# Nanobody substitutions at the HDDC2 interface

The target was the 5'-deoxynucleotidase HDDC2.

Target sequence: MASVSSATFSGHGARSLLQFLRLVGQLKRVPRTGWVYRNVQRPESVSDHMYRMAVMAMVIKDDRLNKDRCVRLALVHDMAECIVGDIAPADNIPKEEKHRREEEAMKQITQLLPEDLRKELYELWEEYETQSSAEAKFVKQLDQCEMILQASEYEDLEHKPGRLQDFYDSTAGKFNHPEIVQLVSELEAERSTNIAAAASEPHS

Starting nanobody, numbered sequentially along the chain: EVQLVESGGGLVQAGESLRLSCAASGSTDFISIMGWYRQPPGKQREGVAAINIGGNTVYAESVKGRFAISKANAKNTVYLQMNSLRPEDTAVYYCKVVKDRDQYWGQGTQVTVSS

This is the structural model for those sequences.
Amino acid sequence: MASVSSATFSGHGARSLLQFLRLVGQLKRVPRTGWVYRNVQRPESVSDHMYRMAVMAMVIKDDRLNKDRCVRLALVHDMAECIVGDIAPADNIPKEEKHRREEEAMKQITQLLPEDLRKELYELWEEYETQSSAEAKFVKQLDQCEMILQASEYEDLEHKPGRLQDFYDSTAGKFNHPEIVQLVSELEAERSTNIAAAASEPHS
Amino acid sequence: EVQLVESGGGLVQAGESLRLSCAASGSTDFISIMGWYRQPPGKQREGVAAINIGGNTVYAESVKGRFAISKANAKNTVYLQMNSLRPEDTAVYYCKVVKDRDQYWGQGTQVTVSS
């Protein structure tokens, strides 16, 4: 054989990739802190949340946005939480310190990847963190919309309509994308009907 | 299986401080959240404070600035420093930990704040 490519002899690439996948896989074990705080019995993981955001990015149409970019932003934006955990909106951590912790975590996670992938994932995280694109701003609204959808599902599962109203209140004024506004309006109408039905229920 | 033991409760006067501790034992690998909850007399159990694997904290609005949660990872122990206590802080305080998305509770410790 006149030459042997370095890729043929490299076990370090597969080992590093396996380490990366194990680290990211911890997102399946990290619960969303907001649900834990509100004593939801089986709180979703961070990865559950990110998955549905990515699905929402695929199906909520806006021809002005790069759909594939939105999906990637949804899948990358919370990766640091496998190290730093989910930080609830009511945390007492300054934004600059939160950013610094997440940046260090993203560097730690992505250093396990080849240079081109490391740069790509870090740049997606940074794009979301800085809200520097229309795609990142759209995905931020998906994050909040997915949260209140999840809240309504917990209310239904627990048979306690309206219990998680504070999560809805936290999104006040935060939705401006026409398709998301329409979706949230339908969700809120459905939820209002469920609350009203529970209030008029005859029982002993 | 995780076992939790709370300590540090008691009777104090308004304006005083207490420090609660909660030690976790048993299968304590991958505890992602540790927190404190309270049940005031005649009311539902409510969240007070929590700390996650990265050291980030969350507080109920009613205790911000007065209570501080911290942890000692080597001891699998979470602490709640309660300063400037008020009669409305009177409750049974429960420790909770989350391991692999399963939630484990302590037996509770009584905190009573007299005026």

All structures and binding outcomes described here came from computation, and none was measured.

## CDR1 and CDR2

The first mutant combined S32Y in CDR1 with N52Y in CDR2. Binder S32 had only grazed target R29 and P31, whereas N52 had hydrogen-bonded to the target backbone at V84 and D86. Computed binding went down sharply, and the starting design remained the baseline. The mutant could not be placed reliably on the target. Lost hydrogen bonds or crowding by either new ring could have been responsible.

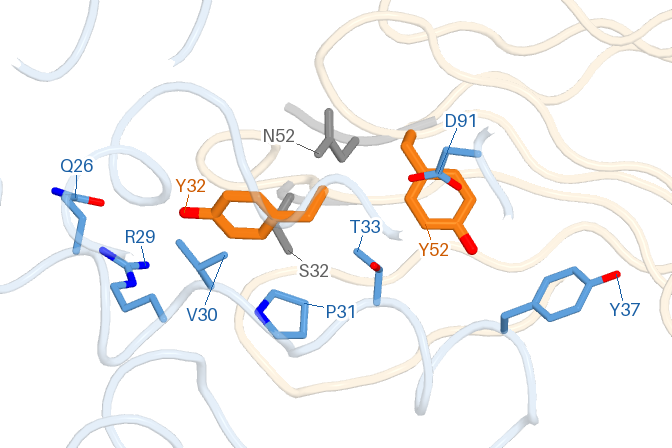
N52Y and S32Y near target Q26, R29, V30, P31, T33, Y37 and D91, with old side chains in gray, new ones in orange and target residues in blue. Dashes in these pictures mark polar contacts in a single prediction; the text follows the consensus of the predictions, so the two can differ.

G55D and Y59G were introduced together in CDR2, where G55 had lightly brushed target R101 and Y59 had been in marginal contact with target N92. The predicted effect was strongly positive, and this mutant became the baseline. D55 still only brushed target R101, G59 lay at the fringe of target Y37, and binder I53 gained contact with target G85. These modest changes did not explain so large a gain, and neither substitution could be credited alone.

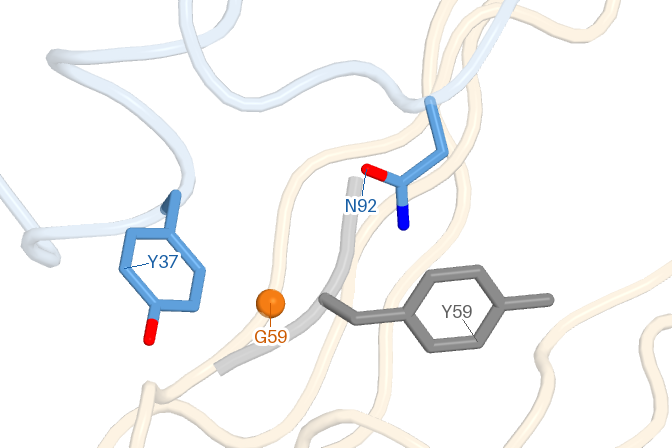
Y59G, shown with target Y37 and N92.

V58F enlarged a CDR2 side chain that had rested against target Y37. The modelled interaction became much weaker, so V58 was kept. The phenylalanine lay against target T33, I87, A88 and D91 instead of Y37. Binder D29 gained a salt bridge to target R29, while binder N52 lost contact with target G85. The ring may have been too large for the valine's place and shifted the loop, despite touching more of the target.

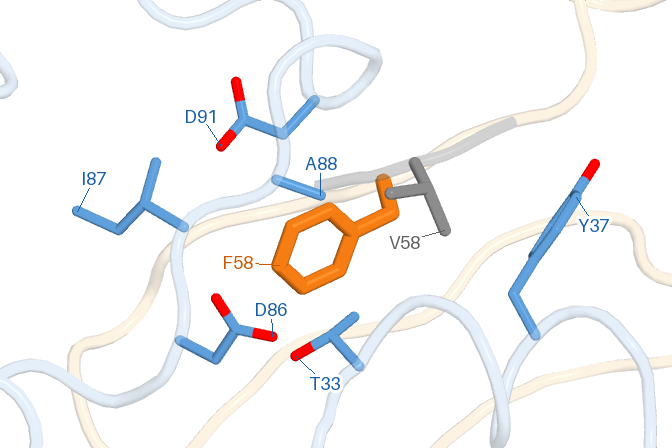
V58F among target T33, Y37, D86, I87, A88 and D91.

## CDR3 and the neighbouring loops

In CDR3, D100G removed an aspartate that had formed a salt bridge with target R29. Computed binding fell steeply, and the substitution was discarded. No dependable arrangement of the complex emerged. The charge pair was probably an important anchor, although glycine could also have made the loop more flexible.

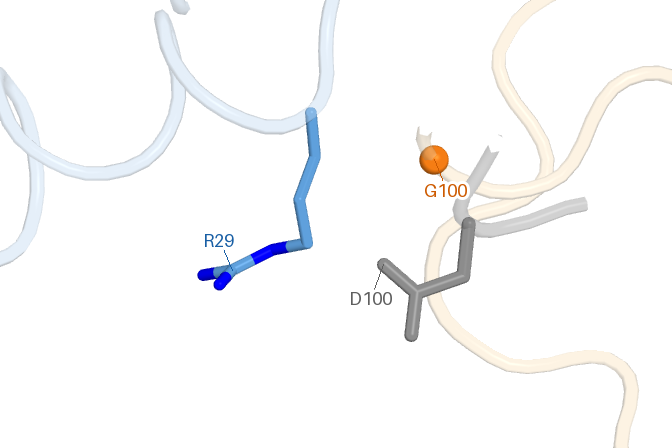
D100G beside target R29.

I33V shortened a CDR1 side chain that had sat against target P31, T33 and V36. The predicted effect was essentially neutral, and the baseline retained I33. Valine preserved the contacts with P31 and V36 but no longer reached T33. This suggested that a branched hydrophobic residue of either length suited the site, and that the T33 contact added little.

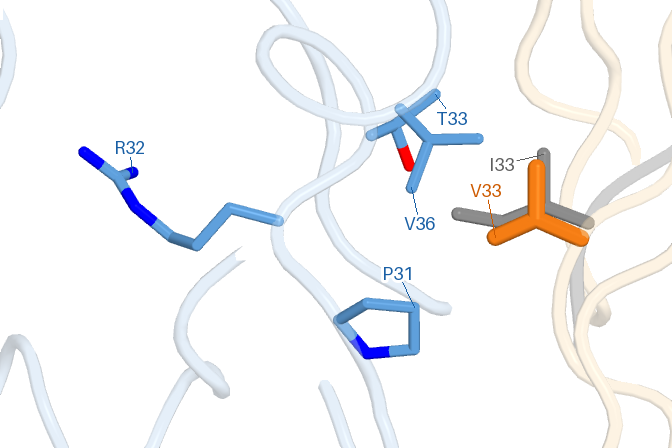
I33V with target P31, R32, T33 and V36.

V98H replaced a CDR3 valine that had made nonpolar contact with target P31 and V36. The modelled interaction weakened greatly, leaving the baseline unchanged. Histidine touched target P43 instead. Binder D29 paired with target R29 and binder S32 met target P31, but binder K99 came close to the like charge of R29. Contacts from binder N52 to target G85, binder A60 to target Y37 and binder R101 to the target P43 backbone were lost. The larger, more polar ring apparently fitted this hydrophobic spot poorly and disturbed the wider interface.

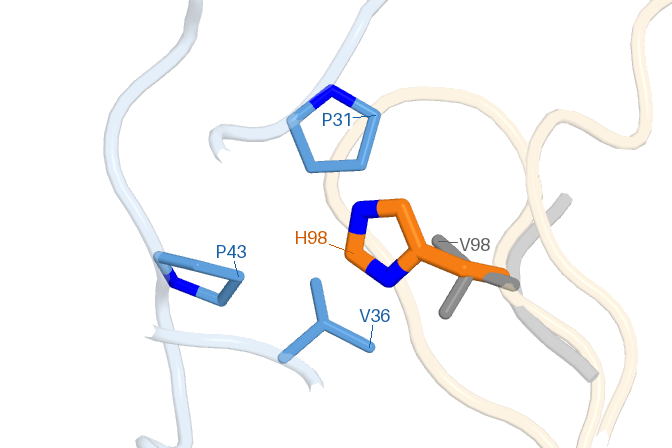
V98H with target P31, V36 and P43.

Another mutant paired N52I in CDR2 with K96A in CDR3. N52 had touched target G85 and hydrogen-bonded to the D86 backbone, while K96 had hydrogen-bonded to target N39 and the V36 backbone. The predicted effect was strongly negative, and neither substitution was carried forward. The position of the nanobody on the target became uncertain. Neither new side chain could form hydrogen bonds, which offered a plausible cause, but the two losses could not be separated.

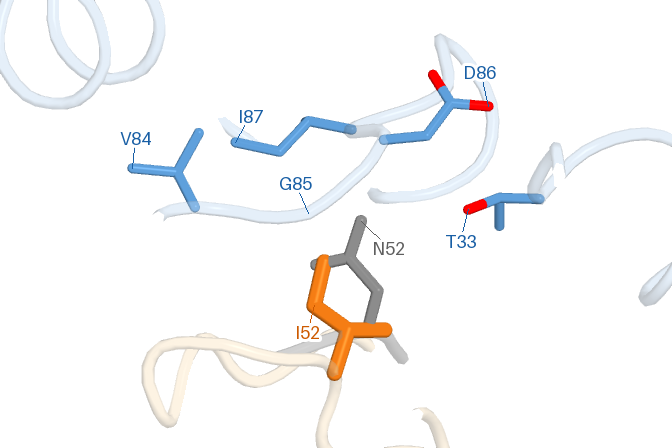
N52I near target T33, V84, G85, D86 and I87.

V98T exchanged the valine lying against target P31 and V36 for a polar residue of similar shape. Computed binding went down, and the valine stayed. Threonine kept the P31 contact but lost V36. Binder D29 and S32 again picked up target R29 and P31, respectively. Binder N52 left target G85 and moved its hydrogen bond from the D86 backbone to that of V84, and the binder G54 backbone lost its bond to target R101. Together with the histidine result, this suggested a preference for a compact, nonpolar side chain at position 98.

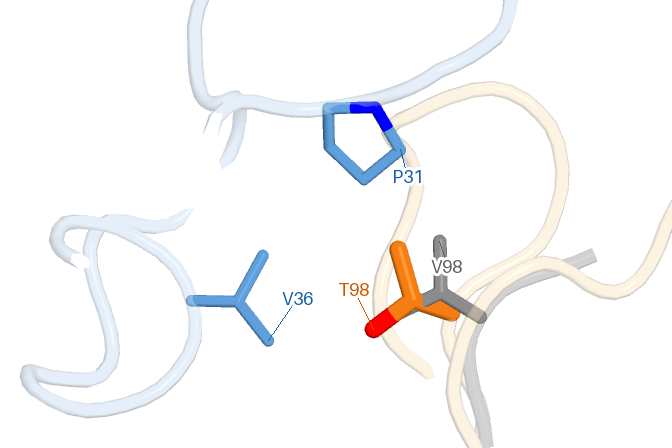
V98T next to target P31 and V36.

## CDR2 and the contacts around target R29

G59M restored a side chain at a CDR2 position that had only skirted target Y37. The modelled interaction got weaker, so G59 was retained. Methionine was equally peripheral to target Y37, and the contacts did not account for the decline. Because the earlier gain had accompanied removal of a tyrosine here, small size or backbone freedom may have been useful at this position.

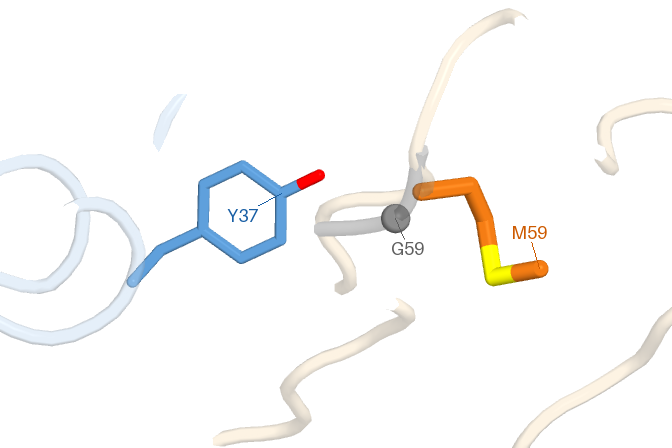
G59M beside target Y37.

N56P altered a CDR2 residue that had hydrogen-bonded to the target V84 backbone and leaned on target I87. The result was a large drop in computed binding, and the mutant was set aside. Proline made no persistent contact with the target. Binder N52 and I53 both lost target G85, and binder G54 lost its hydrogen bond to target R101. New contacts from binder S32 to target P31 and binder Y37 to target N39 did not compensate. Proline's constrained backbone probably distorted this stretch of CDR2.

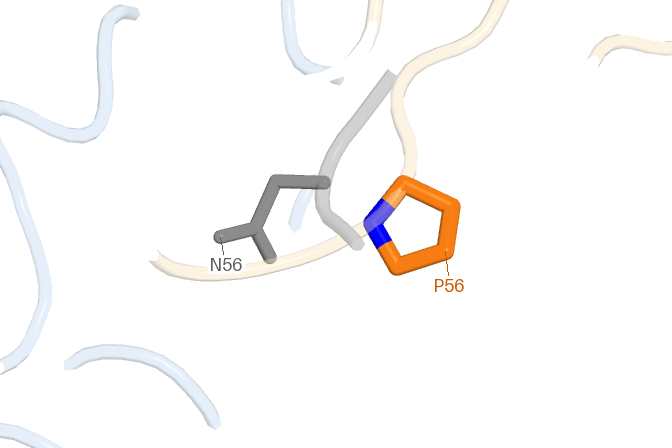
N56P, with the old binder laid onto the new pose and no target residue near enough to be drawn.

In CDR1, F30Q replaced an aromatic ring that had lain against target R29. The predicted effect was negative, and F30 remained in the baseline. Glutamine hydrogen-bonded to R29, and binder Y37 gained contact with target N39. The new hydrogen bond, probably exposed to competing water, may have been a poor exchange for the ring's contact in this particular baseline.

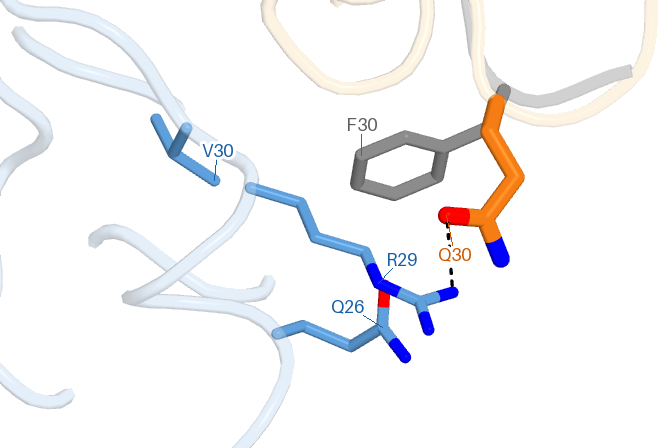
F30Q with target Q26, R29 and V30.

D100W put a bulky aromatic residue in place of the CDR3 aspartate paired with target R29. The modelled interaction was far weaker, and D100 was kept. As with glycine, the complex had no well-defined geometry. That both a very small and a very large neutral residue had this effect pointed to loss of the salt bridge as the shared cause.

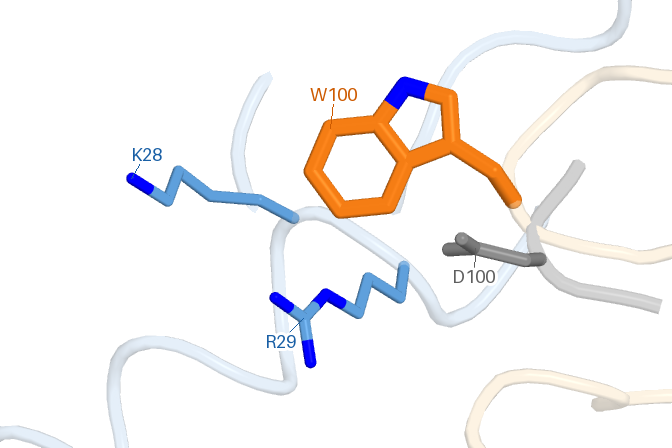
D100W near target K28 and R29.

## The hydrophobic surfaces of CDR2 and CDR1

A50L extended a small side chain at the base of CDR2 that had contacted target Y37. Computed binding went up, and the mutant was adopted as the baseline. Leucine reached both V36 and Y37 of the target. Binder N52 regained its hydrogen bond to the target V84 backbone, and binder T57 now touched and hydrogen-bonded to target N92, although binder V98 lost contact with target V36. Leucine probably filled hydrophobic space that alanine had left open.

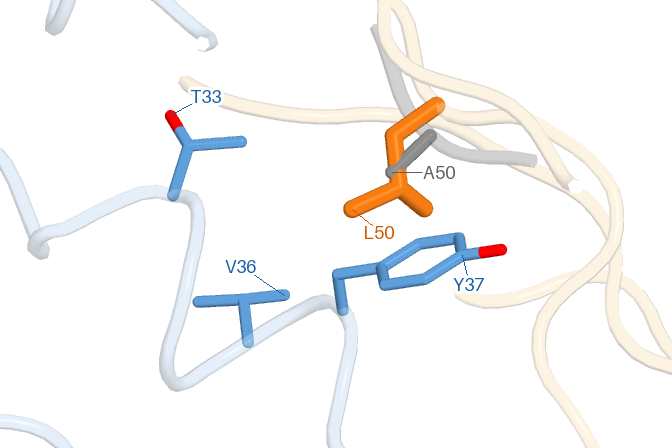
A50L with target T33, V36 and Y37.

N56F placed an aromatic ring at the CDR2 position where asparagine, in this baseline, had rested on target I87. The modelled interaction got stronger, and the substitution was carried forward. F56 lay against target V84, I87, I93, K98 and R101, and binder Y37 gained a hydrogen bond to the backbone of target Y37. The aliphatic residues and the long stems of the lysine and arginine likely provided a good seat for the ring. Unlike proline, phenylalanine could add this surface without strongly constraining the backbone.

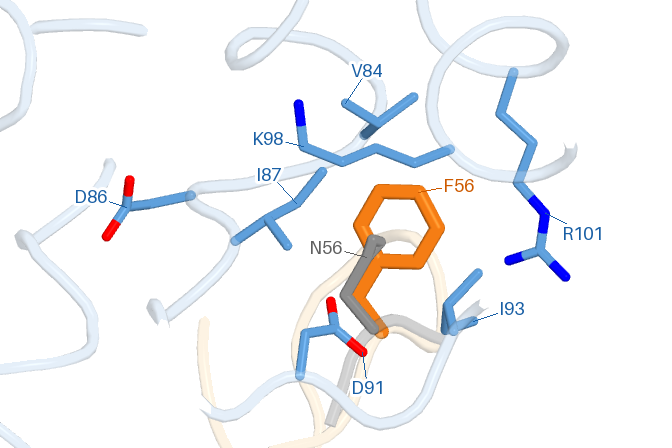
N56F among target V84, D86, I87, D91, I93, K98 and R101.

F30D introduced a negative charge in CDR1, where the phenylalanine now touched target Q26, R29 and V30. Computed binding was about unchanged, and the baseline kept F30. Aspartate formed no lasting target contact. Binder V98 gained contact with target P31, while binder Y37 lost its contact and hydrogen bond with target Y37. The contacts did not explain why aspartate was tolerated when glutamine had not been, although the two were tested on different baselines. The ring was evidently not essential here.

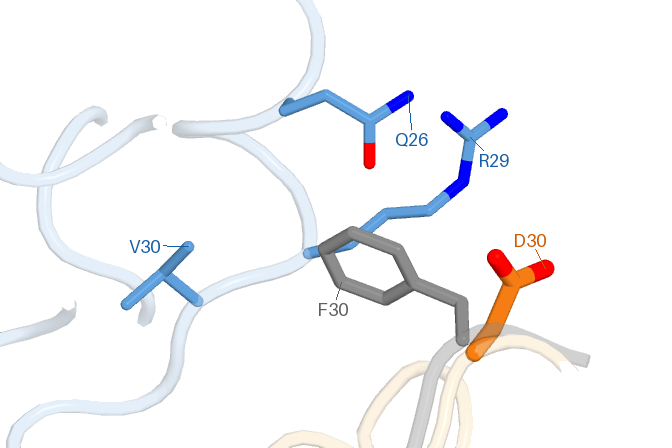
F30D with target Q26, R29 and V30.

L50W further enlarged the CDR2 residue that lay against target V36 and Y37. The predicted effect was markedly negative, so L50 was retained. Tryptophan contacted only Y37. Binder V58 reached target D91, but binder I33 lost target T33, and binder N52 and G54 lost their hydrogen bonds to the target backbone at D86 and V84, respectively. Binder K99 and R101 also approached the like charges of target R29 and R42, respectively. The ring probably overfilled a space that suited leucine and displaced the nanobody.

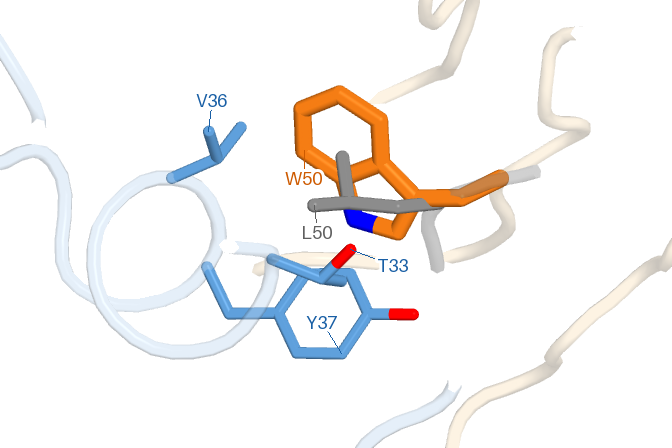
L50W with target T33, V36 and Y37.

## The whole interface

The best design carried A50L, G55D, N56F and Y59G, and its computed binding was far stronger than that of the starting nanobody.

Final sequence: EVQLVESGGGLVQAGESLRLSCAASGSTDFISIMGWYRQPPGKQREGVALINIGDFTVGAESVKGRFAISKANAKNTVYLQMNSLRPEDTAVYYCKVVKDRDQYWGQGTQVTVSS

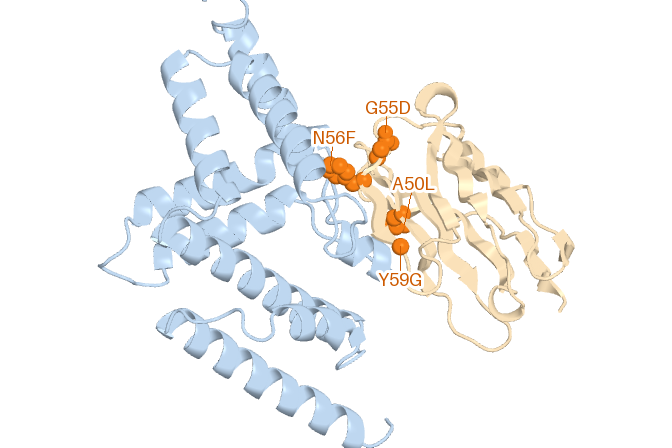
The final complex, with the target in pale blue, the binder in pale orange and the side chains that differ from the start as orange spheres.

The predictions favored hydrophobic side chains sized to their sites. At binder position 50, against target V36 and Y37, leucine was preferred to both alanine and tryptophan. Position 56 benefited from phenylalanine on the surface formed by target V84, I87, I93, K98 and R101. Valine was preferred at positions 58 and 98, while position 33 accepted isoleucine or valine. Position 30 gave mixed results, with no replacement bettering phenylalanine.

Among polar contacts, the predictions most clearly favored an acidic residue at binder position 100, opposite target R29. They also supported keeping binder N52, bonded to the target V84 and D86 backbone, and binder K96, bonded to target V36 and N39, although these were changed only in double mutants. D55 and G59 were favored as a pair, with glycine preferred to methionine at 59. The final model also retained an untested salt bridge between binder R101 and target D48.

The changes to avoid, by these predictions, were large rings at binder positions 50 and 58, polar residues at 98, proline at 56, and loss of the charge at 100.